Interviewer: The target is a CSD domain-containing protein from Rhodococcus, with this sequence: MTSGLRSRSQYEEPTREHGTVHWFNPEQGFGLITPDDGGADVFVHFSEIAGNGFGTLHDGEVVVYEIDRTDQPPQARNVHALGVPSRHTA

The starting design is an 87-residue minibinder: SEEERKKKQKKELKVAAEFFGSMLKKKKEPPFQKLARIMERMLEEDDYSLSYLIELRDILEKNKEKYKNDKKFMKLYDIVLFYVKKQ

This is the structural model for those sequences.
């Protein structure tokens, strides 16, 4: 895979991250996602919410998203809501 | 309570000012520079009062026809207008 080819490292590969919607204001179309692995909350605008109805999120929803750190400040992209958390299963 | 609602609103406005302020200060156009400067002062003073929101709204309103197809401009405009009307 790495042998005999040109560099692929200059193209950025956003990682898929999991987080929880800290809050989302549906009238404003923006909010914050708290990353599961810690770190600062990440800005999300409704235009980055994919695969859902009407580009909205609800407080406490679990999301998967990409983060592009070349933005300053960084923002979430390709956000998919996975629903409310199932913290544990009996 | 009304106190908890106002604290939430201030936190929301701080988030918006941080995001748009940082983004817009990199743009060359004078309306974006003015908007970024106002949001930078809001952050420095920790002051998200109606007077600052009105300053932002007035600049956005004056320029909205020129930038009505600019998605980031219109995002900020809608956010500011919401908070001005909620006051």
């Amino acid at each position: 895979m790495t042998s005999g080819l040109r560099s692929r490292s200059q193209y950025e590969e956003p990682t898929r991250e999991h987080g929880t919607v800290h809050w989302f204001n549906p009238e404003q179309g923006f909010g914050l996602i708290t990353p599961d692995d810690g770190g600062a909350d990440v800005f999300v605008h409704f235009s980055e919410i994919a695969g859902n109805g009407f580009g909205t999120l609800h407080d406490g929803e679990v999301v998967v998203y990409e983060i592009d750190r070349t933005d300053q400040p960084p923002q979430a992209r390709n956000v998919h809501a996975l629903g409310v958390p199932s913290r544990h299963t009996a | 309570s009304e106190e908890e609602r106002k604290k939430k609103q201030k936190k929301e406005l701080k988030v918006a000012a941080e995001f748009f302020g940082s983004m817009l200060k990199k743009k060359k156009e004078p309306p974006f520079q003015k908007l970024a400067r106002i949001m930078e002062r809001m952050l420095e003073e920790d002051d998200y009062s109606l007077s600052y929101l009105i300053e932002l709204r007035d600049i956005l309103e004056k320029n909205k026809e020129k930038y009505k197809n600019d998605k980031k401009f219109m995002k900020l405009y809608d956010i500011v207008l919401f908070y001005v009307k909620k006051q």

How does it sit on the target?

Designer: It uses two helices. On binder helix 1, Glu12 rests against the target's Trp23, while Val15 meets Trp23, Phe30, Leu32 and Phe43, a hydrophobic patch on the target's strands. Binder Ala16 touches target Phe30, binder Phe19 lies among target Phe43, Pro73 and Gln75, and binder Ser22 also reaches that proline.

On helix 4, Lys75 lies along target His45 and hydrogen-bonds to it and to target Ser47. Binder Ile79 contacts target Phe30. Binder Phe82 leans on the target's loop residues Glu27 and Gln28, and binder Tyr83 touches Gln28 too. All the structures are models, and every statement about binding is a prediction from a computed interface, not a measurement.

Interviewer: The first trial makes two edits to the binder, Lys75Ala/Ile79Leu. What happens?

Designer: Predicted affinity is lower than for the start, and the variant cannot be placed reliably on the target. Alanine is too short to reproduce the lysine's contacts with target His45 and Ser47, and leucine presents a different shape to target Phe30. Either edit could be responsible, and neither is kept.

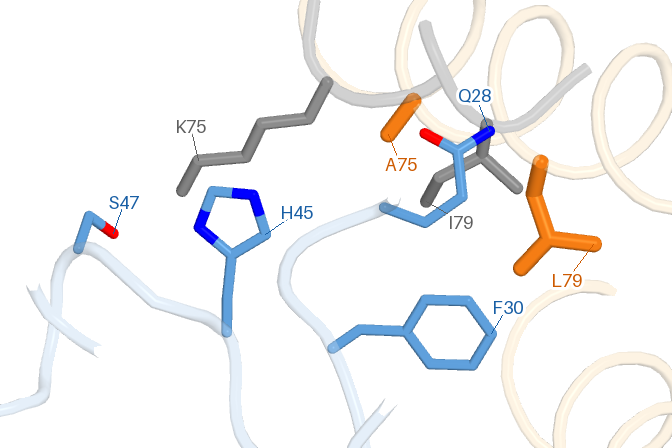
Lys75Ala/Ile79Leu, with old side chains in gray, new ones in orange, and target Gln28, Phe30, His45 and Ser47 in blue. The close-ups each come from a single predicted structure, whose polar contacts are dashed; the description keeps to bonds found in a majority of the models.

Interviewer: What about Ala16Ile/Glu18Lys, on helix 1?

Designer: This pair lowers predicted affinity too. Ala16 sits against target Phe30, where a branched isoleucine may not have room. Glu18 only grazes target Pro73, so crowding seems a likelier cause than the charge reversal, but there is no dependable pose to check that against.

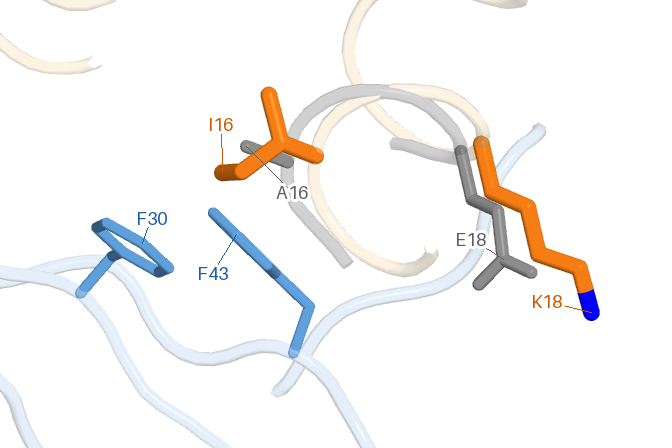
Ala16Ile/Glu18Lys with target Phe30 and Phe43.

Interviewer: And Ile79Leu by itself?

Designer: Predicted affinity is lower, so the start remains the best design so far. Even with Lys75 intact, the binding pose becomes uncertain. Leucine is the same size as isoleucine but branches farther from the backbone, which suggests that the contact with target Phe30 depends on shape as well as hydrophobicity.

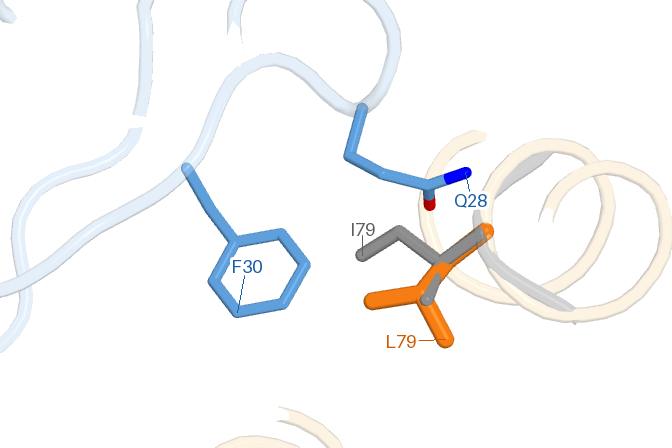
Ile79Leu laid onto the earlier design's pose, with target Gln28 and Phe30.

Interviewer: How does Lys75Met fare?

Designer: It gives higher predicted affinity and is carried forward. Methionine still lies against target His45, but gives up the hydrogen bonds to that residue and Ser47. The useful part of the lysine was probably its hydrocarbon stem. Methionine offers a similar flexible surface without a charge that must shed water on binding.

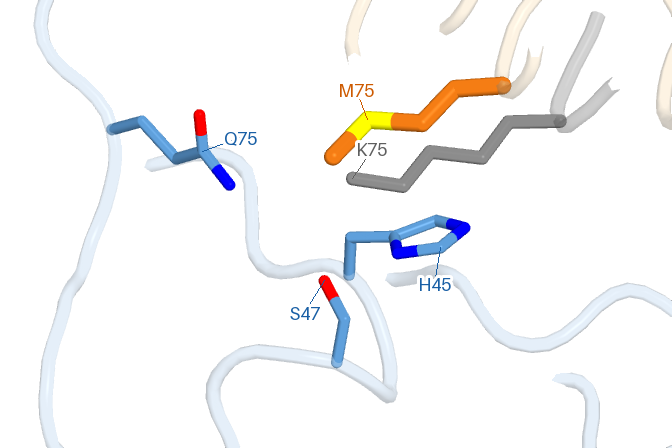
Lys75Met with target His45, Ser47 and Gln75.

Interviewer: Staying at that position, what does Met75Gln do?

Designer: Predicted affinity comes out lower, and Met75 stays. Glutamine keeps the contact with target His45 and adds a hydrogen bond to it. Both lysine and glutamine therefore form hydrogen bonds here yet rank below methionine, so this spot appears to favor a nonpolar side chain.

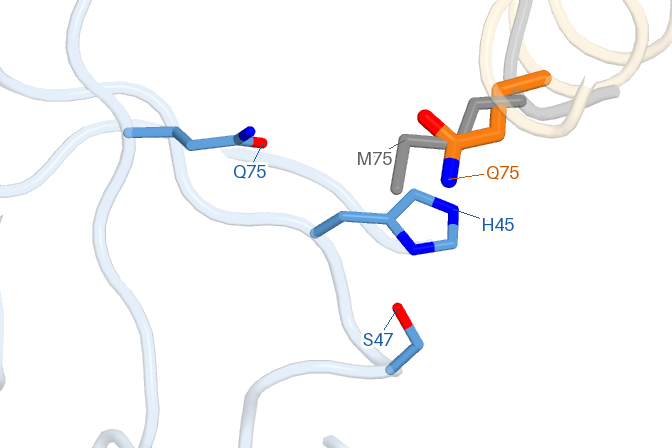
Met75Gln beside target His45, Ser47 and Gln75.

Interviewer: Back on helix 1, what comes of Phe19Val?

Designer: Much lower predicted affinity. Valine still touches target Phe43 and Pro73 but no longer reaches target Gln75. Binder Ala16 also loses its contact with target Phe30, which suggests that removing the large ring changes how the helix is seated. Phe19 is retained.

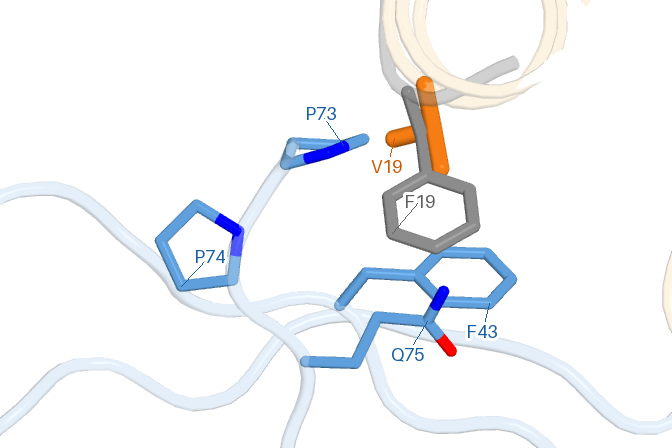
Phe19Val with target Phe43, Pro73, Pro74 and Gln75.

Interviewer: What is the result for Glu2Lys/Glu40Lys?

Designer: Predicted affinity is lower, so both glutamates stay. These positions, on helices 1 and 2, have no consistent contact with the target before or after. The binder becomes more positive overall, but the contacts don't explain the result.

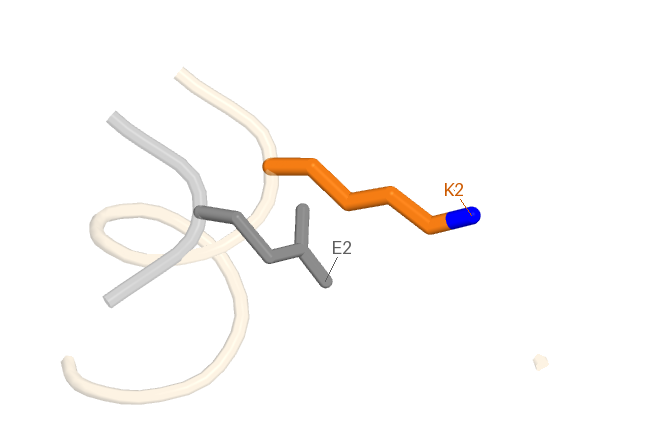
Glu2Lys, with no target residue near enough to be drawn.

Interviewer: How about Ile79Val?

Designer: Valine lowers predicted affinity and is not kept. It still contacts target Phe30, but binder Ala16 loses touch with that ring. Valine branches like isoleucine with one carbon fewer, so together with the leucine result, this suggests that both size and branching matter here.

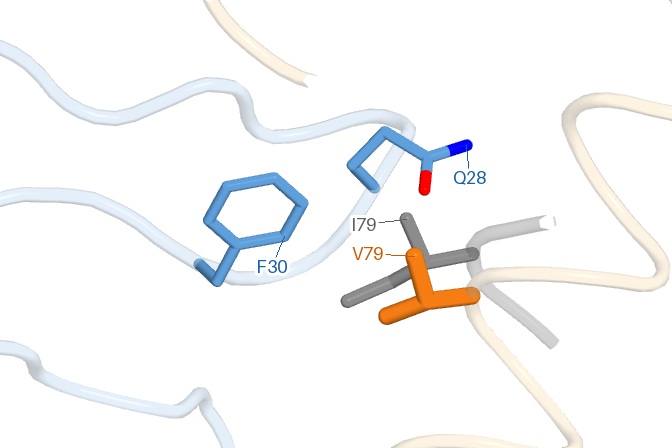
Ile79Val with target Gln28 and Phe30.

Interviewer: One turn along that helix, what does Phe82Trp give?

Designer: Predicted affinity is about the same, and the best design so far keeps Phe82. Tryptophan leans on target Glu27 and Gln28 just as phenylalanine does. These polar loop residues apparently offer little reward for a larger aromatic surface.

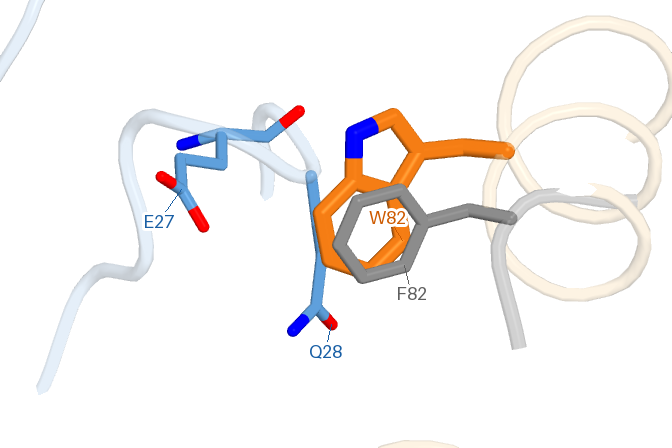
Phe82Trp with target Glu27 and Gln28.

Interviewer: And the pair Met23Arg/Ser51Lys?

Designer: Predicted affinity is higher, and both edits join Met75 in the best design so far. On helix 1, Met23 rested on target Pro73. Arginine instead hydrogen-bonds to that proline's backbone and lies against target Asp71. Nearby, binder Lys26 gains a salt bridge with Asp71, and binder Ser22 a hydrogen bond to the backbone of target Gln72.

In exchange, binder Phe19 and Ser22 lose contact with Pro73, and binder Lys71 comes near the like-charged target Arg77. Position 51, on helix 3, has no lasting target contact in either form. The polar network around the arginine is the likelier explanation, though this trial doesn't separate the edits.

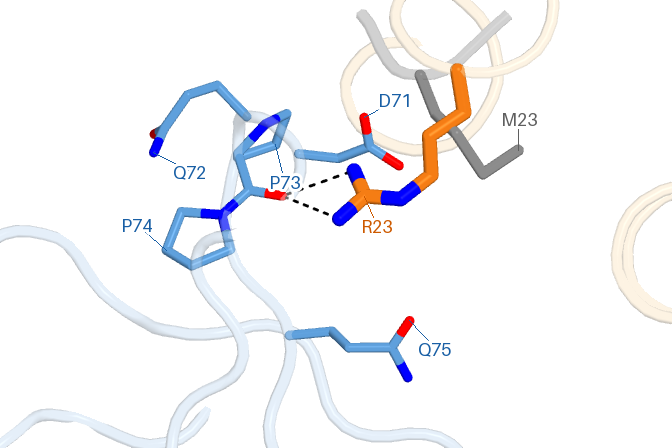
Met23Arg with the target stretch from Asp71 to Gln75.

Interviewer: What happens with Phe19Arg/Phe82Met?

Designer: Predicted affinity is far lower, with no trustworthy pose, and the pair is dropped. Arginine puts a charge where the ring met target Phe43 and Gln75, while methionine replaces the ring beside target Glu27 and Gln28. Given the Phe19Val result, position 19 is the main suspect.

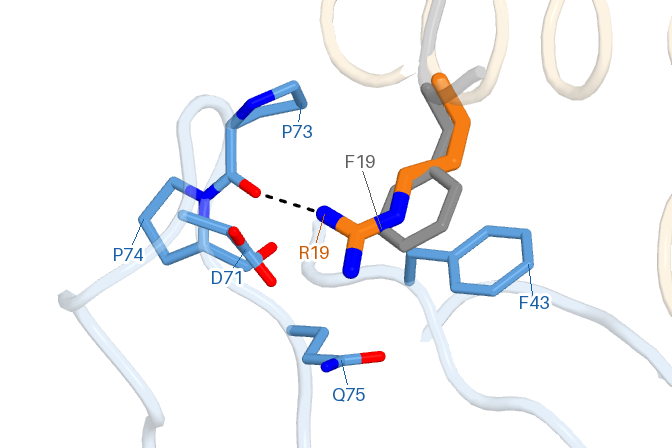
Phe19Arg with target Phe43, Asp71, Pro73, Pro74 and Gln75.

Interviewer: How does Arg23Met/Lys72Ile compare?

Designer: It leaves predicted affinity essentially unchanged, so Arg23 and Lys72 remain. Met23 returns to target Pro73, as do binder Phe19 and Ser22. Binder Lys26 loses its salt bridge with target Asp71 and takes over from Ser22 in bonding to the backbone of target Gln72.

On helix 4, Ile72 makes no regular target contact, which removes both the lysine's hydrogen bond to target Gln75 and its closeness to the positive target Arg77. Gains and losses may cancel, so this doesn't show that Arg23 is dispensable.

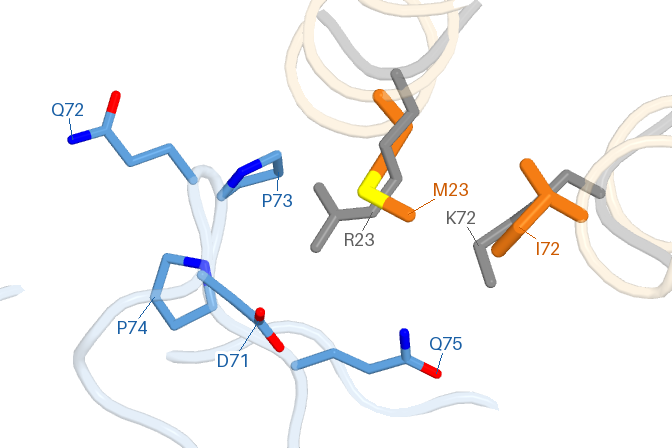
Arg23Met/Lys72Ile with target residues Asp71 through Gln75.

Interviewer: What does Phe19Leu do?

Designer: It sends predicted affinity far lower, and the binder no longer settles into a clear position. Leucine is hydrophobic, but that seems insufficient to replace the ring against target Phe43 and Gln75. Every replacement tried here points toward a need for a broad, flat side chain, and Phe19 stays.

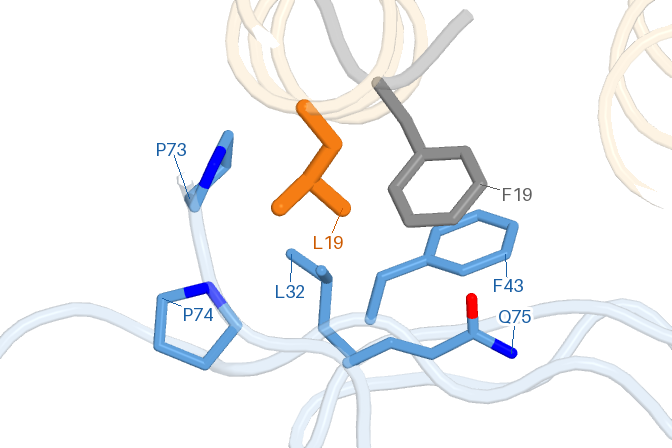
Phe19Leu with target Leu32, Phe43, Pro73, Pro74 and Gln75.

Interviewer: And Phe82Gly?

Designer: With glycine, predicted affinity is higher, making this the best design so far. The ring's contacts with target Glu27 and Gln28 shrink to a faint touch on Gln28, while neighboring binder Tyr83 gains contact with target Phe30. Since tryptophan and phenylalanine rank alike, either ring may keep the helix from settling closer. Glycine usually costs helix stability, so a better fit may outweigh that cost here.

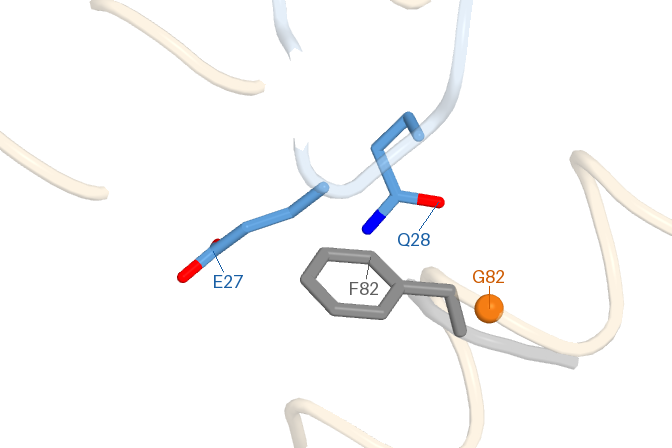
Phe82Gly beside target Glu27 and Gln28.

Interviewer: Where does Val15Ile/Arg23Glu land?

Designer: Its predicted affinity is lower, and neither edit is kept. Ile15 touches target Trp23 and Leu32, as valine does. Glu23 only brushes target Gln72, giving up the arginine's contacts with target Asp71 and Pro73, including the backbone hydrogen bond. Binder Lys72 also loses its bond to target Gln75. Repulsion between Glu23 and Asp71 is plausible, although the extra bulk at position 15 could contribute.

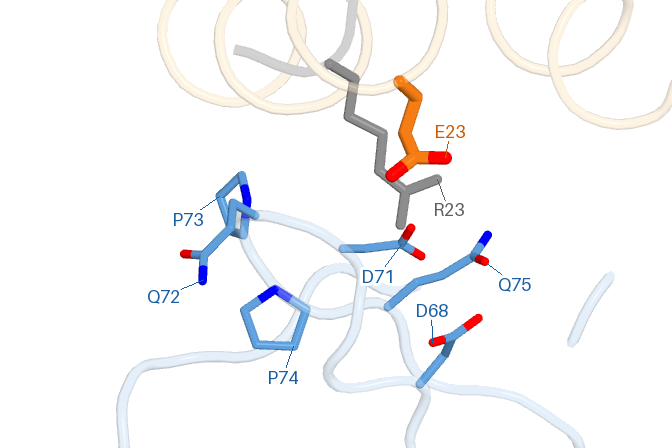
Arg23Glu with target Asp68 and Asp71 through Gln75.

Interviewer: What about Glu12Lys/Val15Ser?

Designer: Predicted affinity is much lower, no reliable pose emerges, and the pair is set aside. In the best design so far, Glu12 lies against target Trp23 and Asn25 and hydrogen-bonds to the latter, while Val15 covers target Trp23 and Leu32. Lysine cannot accept a hydrogen bond as glutamate does, and serine is small and polar for that hydrophobic patch. Either or both could account for the loss.

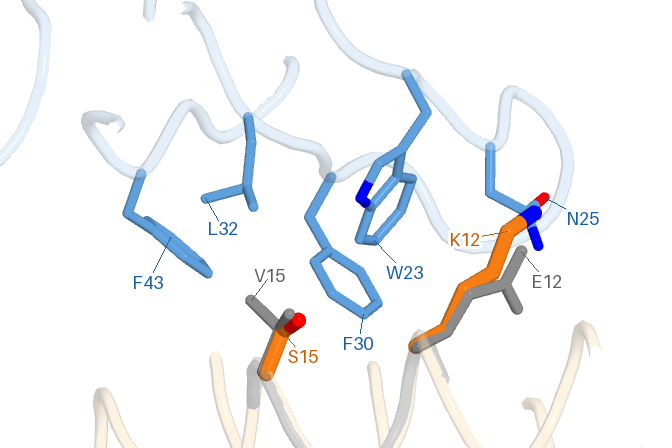
Glu12Lys/Val15Ser laid onto the earlier design's pose, with target Trp23, Asn25, Phe30, Leu32 and Phe43.

Interviewer: How does Tyr83Thr turn out?

Designer: Threonine gives lower predicted affinity, so Tyr83 stays. The tyrosine rests against target Gln28 and Phe30, whereas threonine makes only a hydrogen bond to Gln28. That bond apparently doesn't repay the lost contact between the aromatic rings.

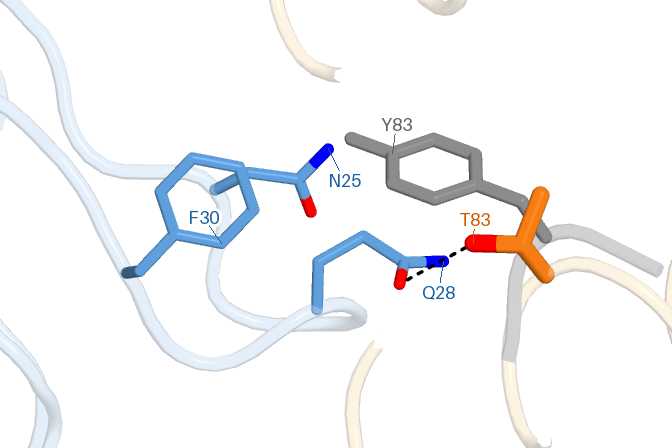
Tyr83Thr with target Asn25, Gln28 and Phe30.

Interviewer: Which design ranks best overall?

Designer: The one carrying Met23Arg/Ser51Lys/Lys75Met/Phe82Gly. Its predicted affinity is far higher than the start's, and its interface is modeled with confidence. Its sequence is: SEEERKKKQKKELKVAAEFFGSRLKKKKEPPFQKLARIMERMLEEDDYSLKYLIELRDILEKNKEKYKNDKKFMMLYDIVLGYVKKQ

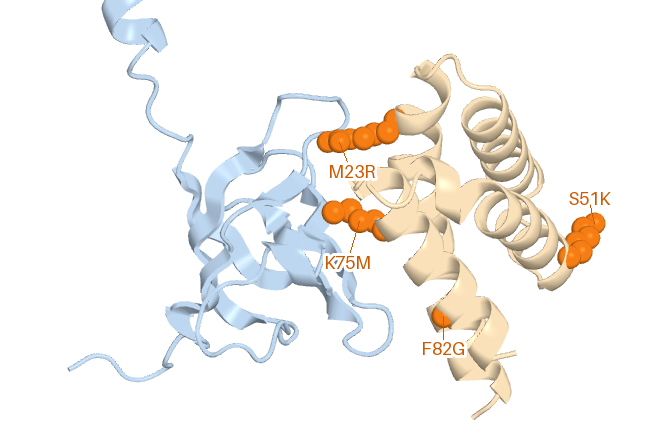
The whole final complex, with the target in pale blue, the binder in pale orange, and side chains that differ from the start as orange spheres.

Interviewer: So what does this target want from a binder?

Designer: The predictions favor closely fitted, mostly nonpolar cover for its exposed strands. On helix 1, that means above all the Phe19 ring against target Phe43, which binder Phe20 also touches in the final model. They also favor keeping Glu12 by target Trp23 and Asn25, a hydrophobic Val15 over target Trp23 and Leu32, and a small Ala16 by target Phe30, though those three were changed only in pairs. On helix 4, they favor a nonpolar Met75 against target His45, Ile79 and an aromatic Tyr83 against target Phe30, and glycine over a large ring at position 82.

Around that core, the best model sets positive side chains against the target's acidic ones: binder Arg23 and Lys26 at Asp71, binder Lys71 at Glu48, and binder Lys86 at Glu27. Placement seems to matter, since lysines at positions 2 and 40 together lower predicted affinity.

The predictions argue against removing the rings at binder positions 19 and 83, against even conservative swaps at 79, and probably against a negative charge at 23. At 75 and 83, they favor a well-fitted nonpolar contact over an added hydrogen bond.